Side-chain substitutions in a nanobody against a UPF0102 protein

The surface covered by the starting nanobody took in an exposed beta strand, part of a helix, a short turn and a loop bearing tryptophan, proline, glycine and tyrosine. It belonged to the UPF0102 protein GCM10011511_10800 from Bacteroidota, and the sequence used may be only one domain of it. All structures and outcomes here were computed rather than measured, so experiments might tell a different story.

Target sequence: MPSNTEIGSRGEMLAAQWLTKQGFDILKRNFRHGRYEVDIIAGRNAILHFIEVKSRRSITYGHPEESISRKKLEHILQGAAGWLCQWPGYRRVQYDVLAITIRNGAPPEYAFFEDVYL

Starting nanobody: QVQLVETGGGLVQAGGSLRLSCVASGGNPRLSQAGWFRQAPGKERDFVAGIFILEGDTYYQDSVKGRFTISRDNAKNTVYLQMNSLKPEDTAVYYCKATVYTDTETPETEDVWGRGTLVTVSS

The two are predicted to dock like this:
Amino acid sequence: MPSNTEIGSRGEMLAAQWLTKQGFDILKRNFRHGRYEVDIIAGRNAILHFIEVKSRRSITYGHPEESISRKKLEHILQGAAGWLCQWPGYRRVQYDVLAITIRNGAPPEYAFFEDVYL
Amino acid sequence: QVQLVETGGGLVQAGGSLRLSCVASGGNPRLSQAGWFRQAPGKERDFVAGIFILEGDTYYQDSVKGRFTISRDNAKNTVYLQMNSLKPEDTAVYYCKATVYTDTETPETEDVWGRGTLVTVSS
């Protein structure tokens, strides 16, 4: 079984590939604003998506609200404002979670949760 | 490494027209989004018009709506700004900007600026 570090690295690669197949432009990976990181910033249909990638050997179901802190959301919105100043054609910003289950000998499974609020 | 070169600037009388061109070159350039920005003397660089390359959707600063048209020719890797009914307040250096893909295998983009072309509209 691959290590947690190897699962995380493979998960980020798989996320970018999967999102591209879904029609997203991958604008930035591993975006840092302050002490917070967002795994992927992507664009589709004039919407700016801030996407967190969660990868693991099994799917653990939890409440999306518990996955994002208010402080992290505030930093994401500040980063988005900078983006919107540079490219004002984006109509809105949203925060998404892409969960990827990685197992040896099986295809990856994807669960995409769009527009996750607090 | 994608480079953007603007042409078509010049001196024109108020009410006239100009067509700016922005040619993307370097490698096999693939653009996600392109736009025009302008900087009048003593002012900050300001957005003029933009286009999402794949979807074709366009958007404009209010002061240029109905007078300016952004378009693209993907075969020539070129973005255009047709400027009609020009006014003295349109006088500025016009810059092309594009979001470009940096690698075909690692999907990621960067923003690139052209060097600018001067447009002067006399009264």

Numbering runs sequentially along each chain, without an antibody scheme. On the target's strand, D25 took hydrogen bonds from binder S32 and Y101, while I26 paired backbone to backbone with binder T109. In the target's loop, W87 was surrounded by binder Q33, K97, T99 and D111, and the stretch from P88 to Y90 was covered by binder F47, F52 and Y59. Each mutant was made from the best design so far, called the template, and compared with it.

1. With Y59F+T109N applied, predicted binding was reduced. Binder Y59 in CDR2 had rested against target P88 and G89, and phenylalanine kept those contacts while also reaching W87. In CDR3, N109 preserved the backbone pairing with target I26 and leaned on D25 and I26. Elsewhere, binder E105 gained a backbone hydrogen bond to target Q17, but binder D111 lost its bond to W87. That loss may have mattered, though neither substitution could be blamed individually. Both were dropped.

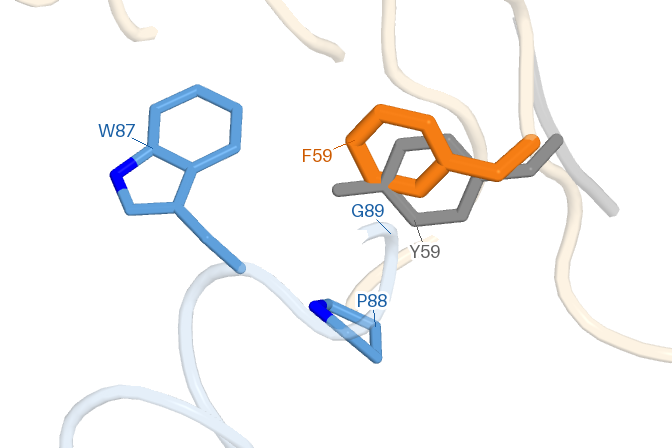
Y59F beside target W87, P88 and G89, with the old side chain in gray, the new one in orange and target residues in blue. The close-ups each come from a single predicted structure, whose polar contacts are dashed; only those that persist from model to model count as bonds in the text.

2. The thing to know about Q33S is that it greatly weakened the predicted interaction. Binder Q33 in CDR1 had lain against target W87, and with serine there the complex could not be modelled reliably. Serine was probably too short to cover the indole ring. The template kept Q33.

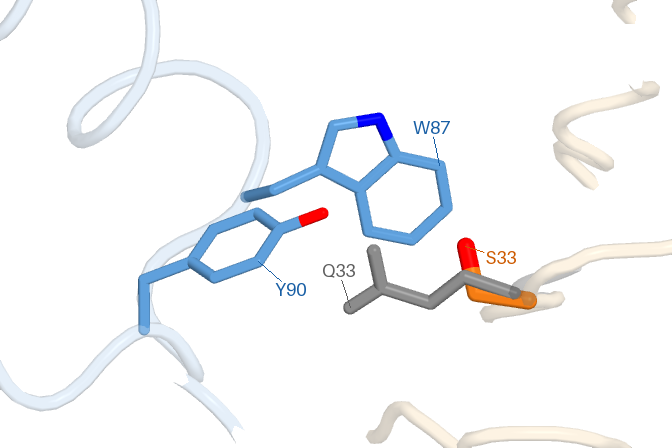
Q33S, laid onto the earlier design's pose, near target W87 and Y90.

3. When P107I+D111F was introduced into the template, predicted binding declined sharply. In CDR3, P107 had touched target A16 in the helix, and D111 had both contacted and hydrogen-bonded to W87. The mutant had no dependable binding position. Losing proline could have loosened the loop, and phenylalanine could not replace the aspartate's hydrogen bond, but the two effects were not separated. The pair was discarded.

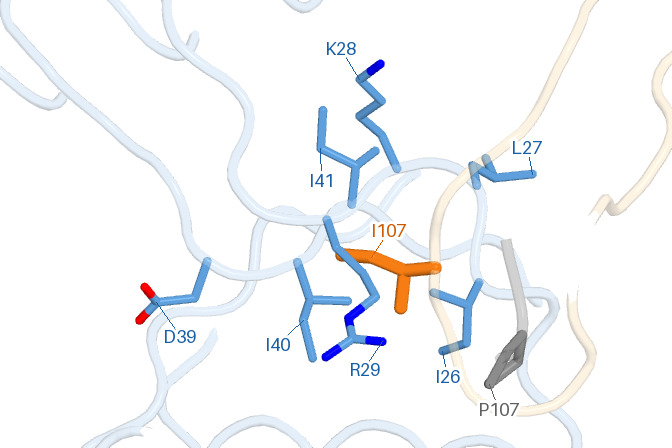
P107I, laid onto the earlier design's pose, with target I26 to R29 and D39 to I41.

4. With G35E applied, computed binding was much reduced, and no trustworthy arrangement of the complex emerged. Binder G35 in CDR1 had only grazed target W87. Because glycine has no side chain, it may have been leaving room that a long, charged glutamate would crowd. Glycine stayed.

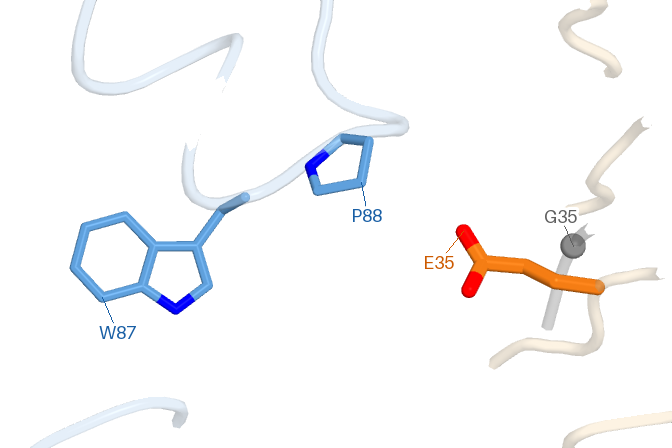
G35E next to target W87 and P88.

5. The thing to know about Q33N is that it, too, severely weakened the predicted interaction. The glutamine's contact with target W87 again gave way to an uncertain pose. Asparagine keeps the amide and is just one methylene shorter, so together with the serine result this suggested that reach mattered here and polarity alone was not enough. Q33 was retained.

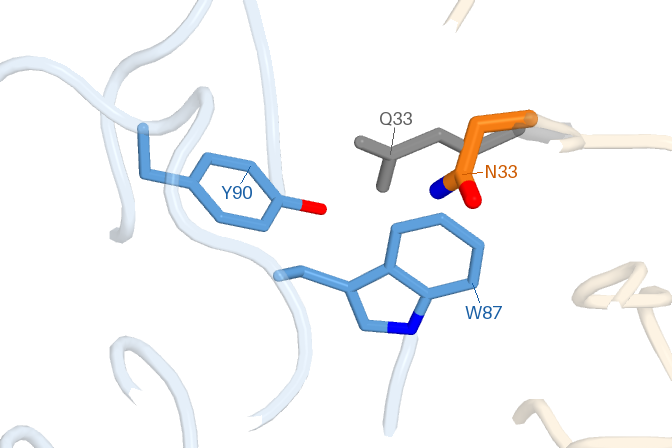
Q33N, laid onto the earlier design's pose, near target W87 and Y90.

6. When T99I+Y101F was introduced, predicted binding improved. Each substitution removed a hydroxyl from CDR3. T99 had hydrogen-bonded to target W87, whereas I99 nestled against both W87 and L27. Y101 had hydrogen-bonded to target D25, whereas F101 simply rested against it. Joining the target's leucine and tryptophan with a nonpolar side chain plausibly outweighed the lost bonds, although neither substitution was tested alone. Both went into the template.

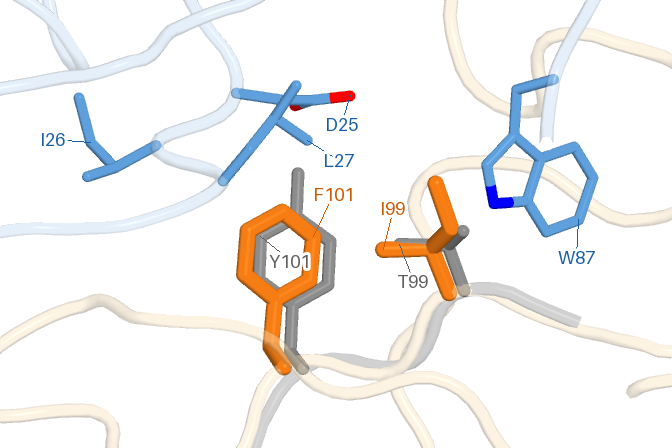
T99I+Y101F with target D25, I26, L27 and W87.

7. With L54S applied, binding was predicted to be enhanced. Neither leucine nor serine made a consistent target contact from this CDR2 position. Elsewhere, binder D111 gained a hydrogen bond to target W83, and binder I99 lost touch with L27. Replacing an unused greasy side chain with a small polar one may have suited the loop, but the local contacts did not explain the gain. S54 was carried forward.

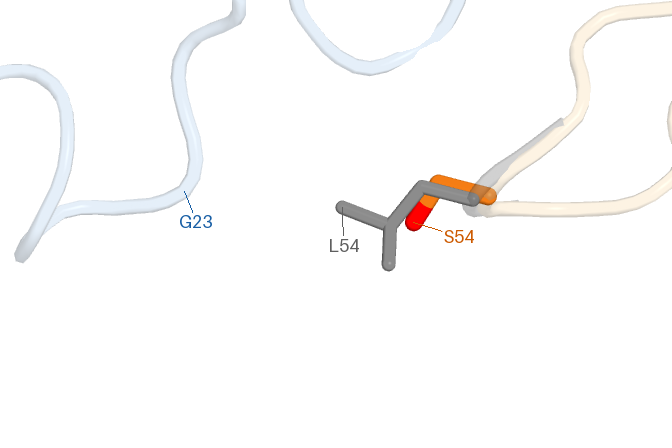
L54S near target G23.

8. The thing to know about E55R is that it strengthened the predicted interaction. Binder E55 in CDR2 had hydrogen-bonded to the backbone of target N45. Arginine instead bonded to the backbone of Q22 and lay against G23, despite the like charge of target R44 nearby. The wider interface shifted too. Binder S32 traded target D25 for the I26 backbone, binder Q33 picked up L27 and Y90, and binder F52 and Y59 let go of G89 and P88, respectively. The benefit may have come from this resettling, or from removing a negative charge in the region of target D25. R55 joined the template.

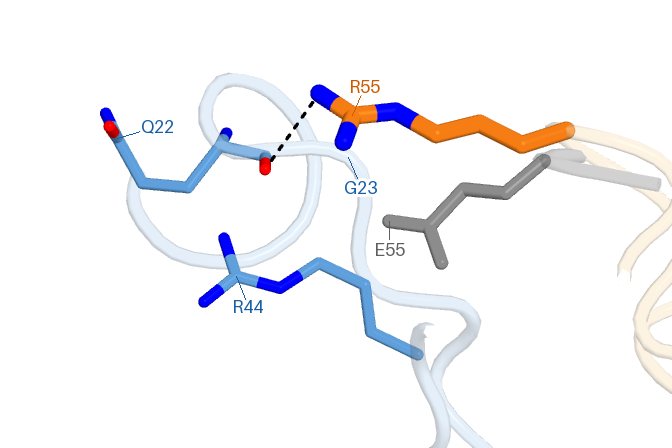
E55R with target Q22, G23 and R44, the old binder laid onto the new pose.

9. When S54N was introduced, predicted binding held steady. In the current template, binder S54 hydrogen-bonded to target D25 through both its side chain and its backbone. Asparagine kept the backbone bond, touched G23 and exchanged the side-chain bond for bonds to the backbones of target T20 and F24. Either small polar residue seemed able to find partners here, and serine stayed.

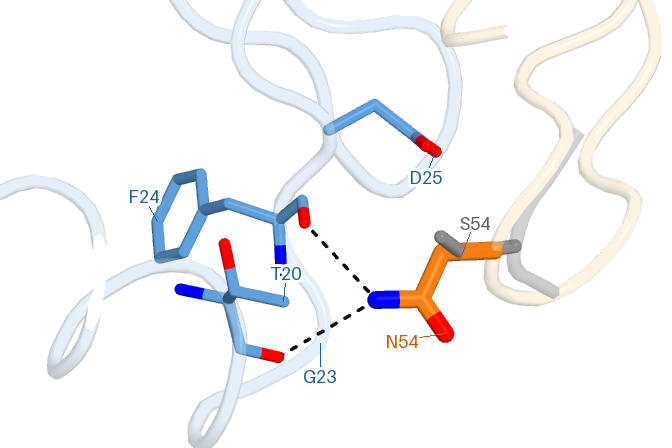
S54N with target T20, G23, F24 and D25.

10. With K97N applied, modelled binding was greatly reduced. Binder K97 in CDR3 had stretched along target W87 and hydrogen-bonded to the backbone of Q86. Asparagine lost that bond and scarcely reached the ring. Binder framework residues F37 and F47 shifted their contacts along the same target loop, and Q33 lost Y90. Lysine's long hydrocarbon stem and hydrogen-bonding tip probably both helped hold this loop, so it was kept.

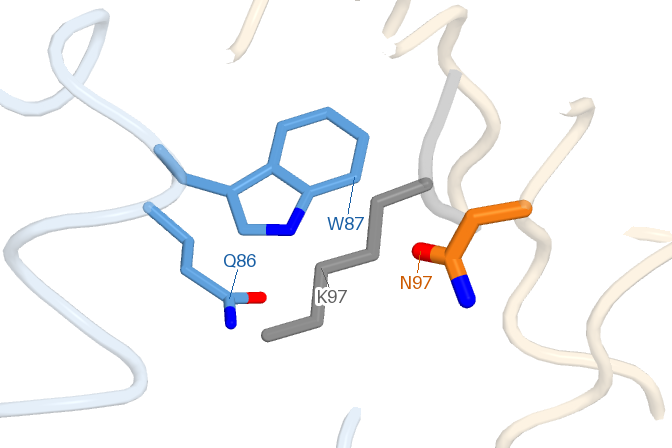
K97N beside target Q86 and W87.

11. The thing to know about A98I is that it left the predicted interaction essentially alone. Both residues made only glancing contact with target W87. In a strand, neighbouring side chains point in opposite directions, so this CDR3 position probably faced away from the surface used by K97 and I99. Alanine remained.

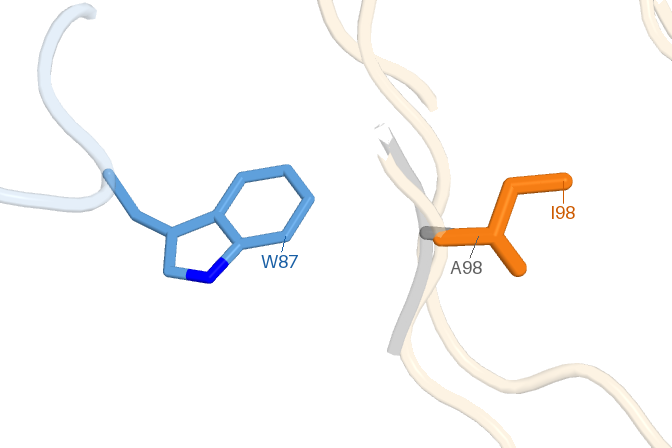
A98I near target W87.

12. When R55Q was introduced, computed binding stayed about level. Glutamine kept the contact with target G23, while both the bond to the Q22 backbone and the close approach of like charges at R44 disappeared. Those changes may have offset each other. A positive charge was apparently unnecessary, which fitted the idea that the earlier gain came from losing glutamate. The template kept R55.

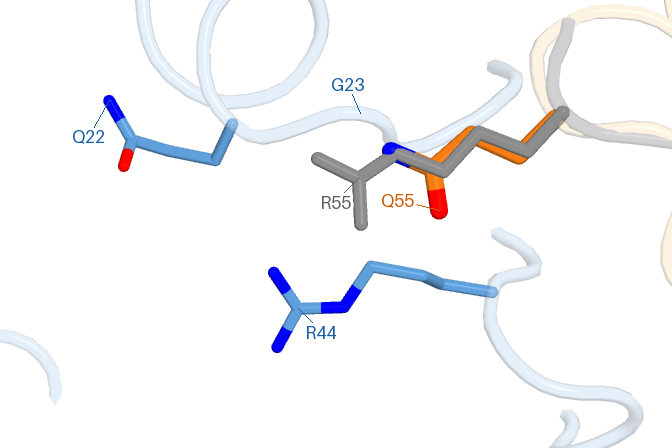
R55Q with target Q22, G23 and R44.

13. With F52S applied, predicted binding was heavily reduced. Binder F52 in CDR2 had filled a patch formed by target L27, G43, R44, A46, I47 and Y90. Serine gave all of that up for a hydrogen bond to D25, and neighbouring binder I53 lost its backbone bond to D25. New contacts from binder S54, R55 and E108 did not compensate, probably because the nonpolar patch was left uncovered. F52 stayed.

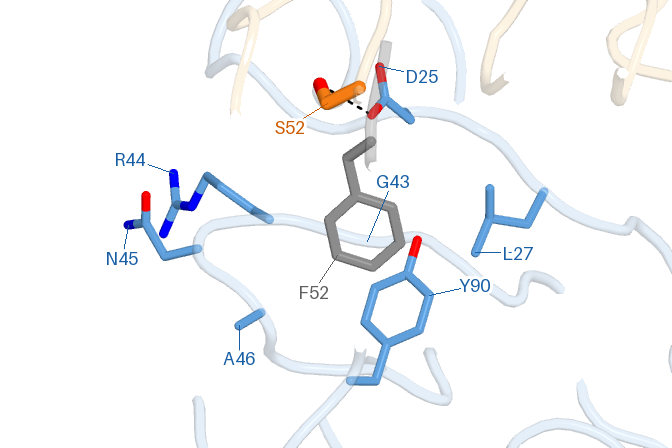
F52S with target D25, L27, G43 to A46 and Y90.

14. The thing to know about S32Y is that it markedly weakened the predicted interaction. Binder S32 in CDR1 had hydrogen-bonded to the backbone of target I26, while tyrosine only leaned on D25. Binder F52 lost L27 and R44, binder I53 lost its bond to D25, and binder K65 came close to the like-charged target R91. The bulky ring seemed to push the binder out of its seat on the strand, and it was rejected.

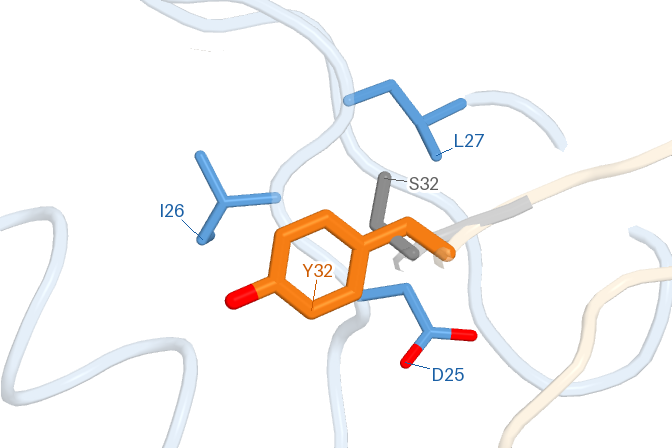
S32Y against target D25, I26 and L27.

15. When F52L was introduced, predicted binding barely moved. Leucine touched target D25, G43 and R44, covering less of the patch than phenylalanine had. Set beside the serine result, this suggested that the position needed hydrophobic bulk but not necessarily an aromatic ring. With no gain, F52 was retained.

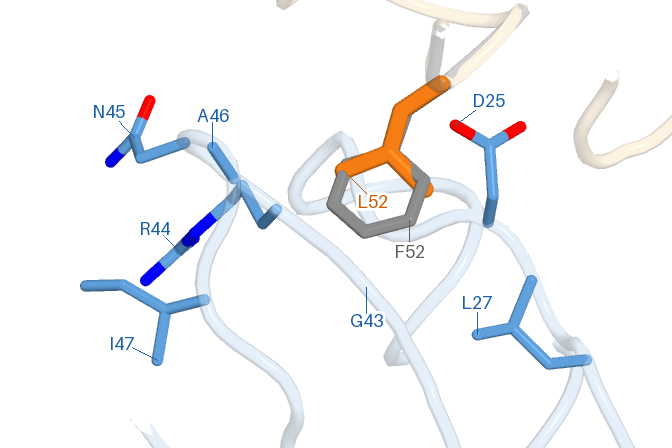
F52L with target D25, L27 and G43 to I47.

16. With K97Y+T109D applied, predicted binding fell steeply, and the binder could not be placed with any certainty. In CDR3, K97 had engaged target Q86 and W87, while T109 had rested on L27 and hydrogen-bonded to its backbone. Tyrosine lacks lysine's flexible reach, and aspartate would put a charge beside a leucine. Replacing K97 had already been costly, but either substitution could have contributed here. Neither was kept.

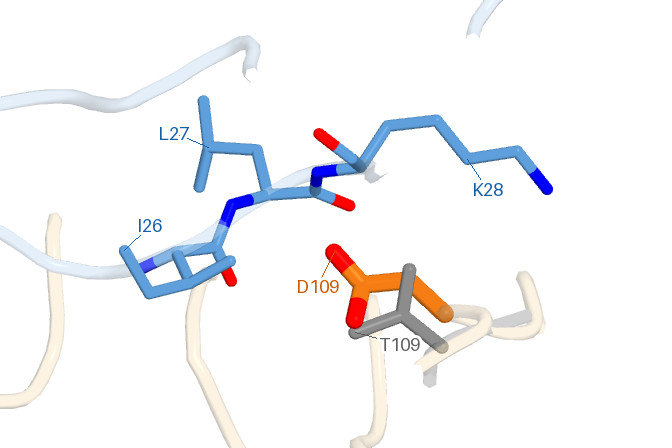
T109D, laid onto the earlier design's pose, with target I26, L27 and K28.

The best design overall was mutant 8, carrying L54S+E55R+T99I+Y101F. It was predicted to bind far better than the starting nanobody, and its interface was modelled with confidence.

Final nanobody: QVQLVETGGGLVQAGGSLRLSCVASGGNPRLSQAGWFRQAPGKERDFVAGIFISRGDTYYQDSVKGRFTISRDNAKNTVYLQMNSLKPEDTAVYYCKAIVFTDTETPETEDVWGRGTLVTVSS

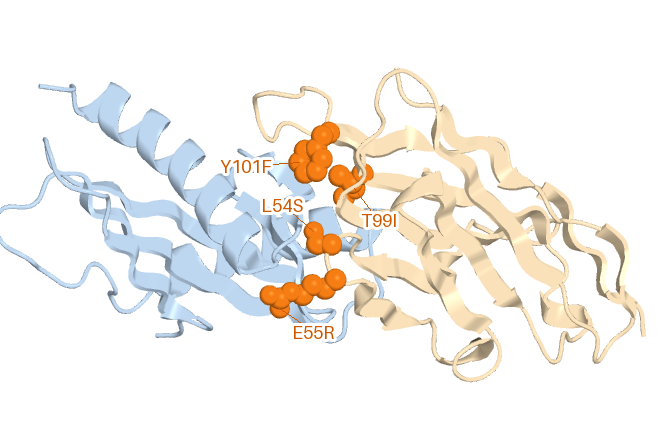
The whole final complex, with the target in pale blue, the binder in pale orange and side chains that differ from the start as orange spheres.

For this target, the predictions favored a binder that enclosed W87 and also gripped the D25 to L27 strand. Around W87, that meant long polar side chains at binder Q33 and K97, a hydrogen bond from D111 and room left by G35. Nonpolar I99 and F101 were favored as a pair, covering target I26, L27, W83 and W87. Binder position 52 needed a sizeable hydrophobe, phenylalanine or leucine, over target G43 and R44. Along the strand, small polar residues suited binder positions 32 and 54, and arginine or glutamine suited position 55. Binder P107 and T109 were replaced only in pairs, so their individual roles remained uncertain. The things to avoid were shortening Q33 or K97, putting a small polar residue at 52, adding bulk at 32 and placing glutamate at 35 or 55.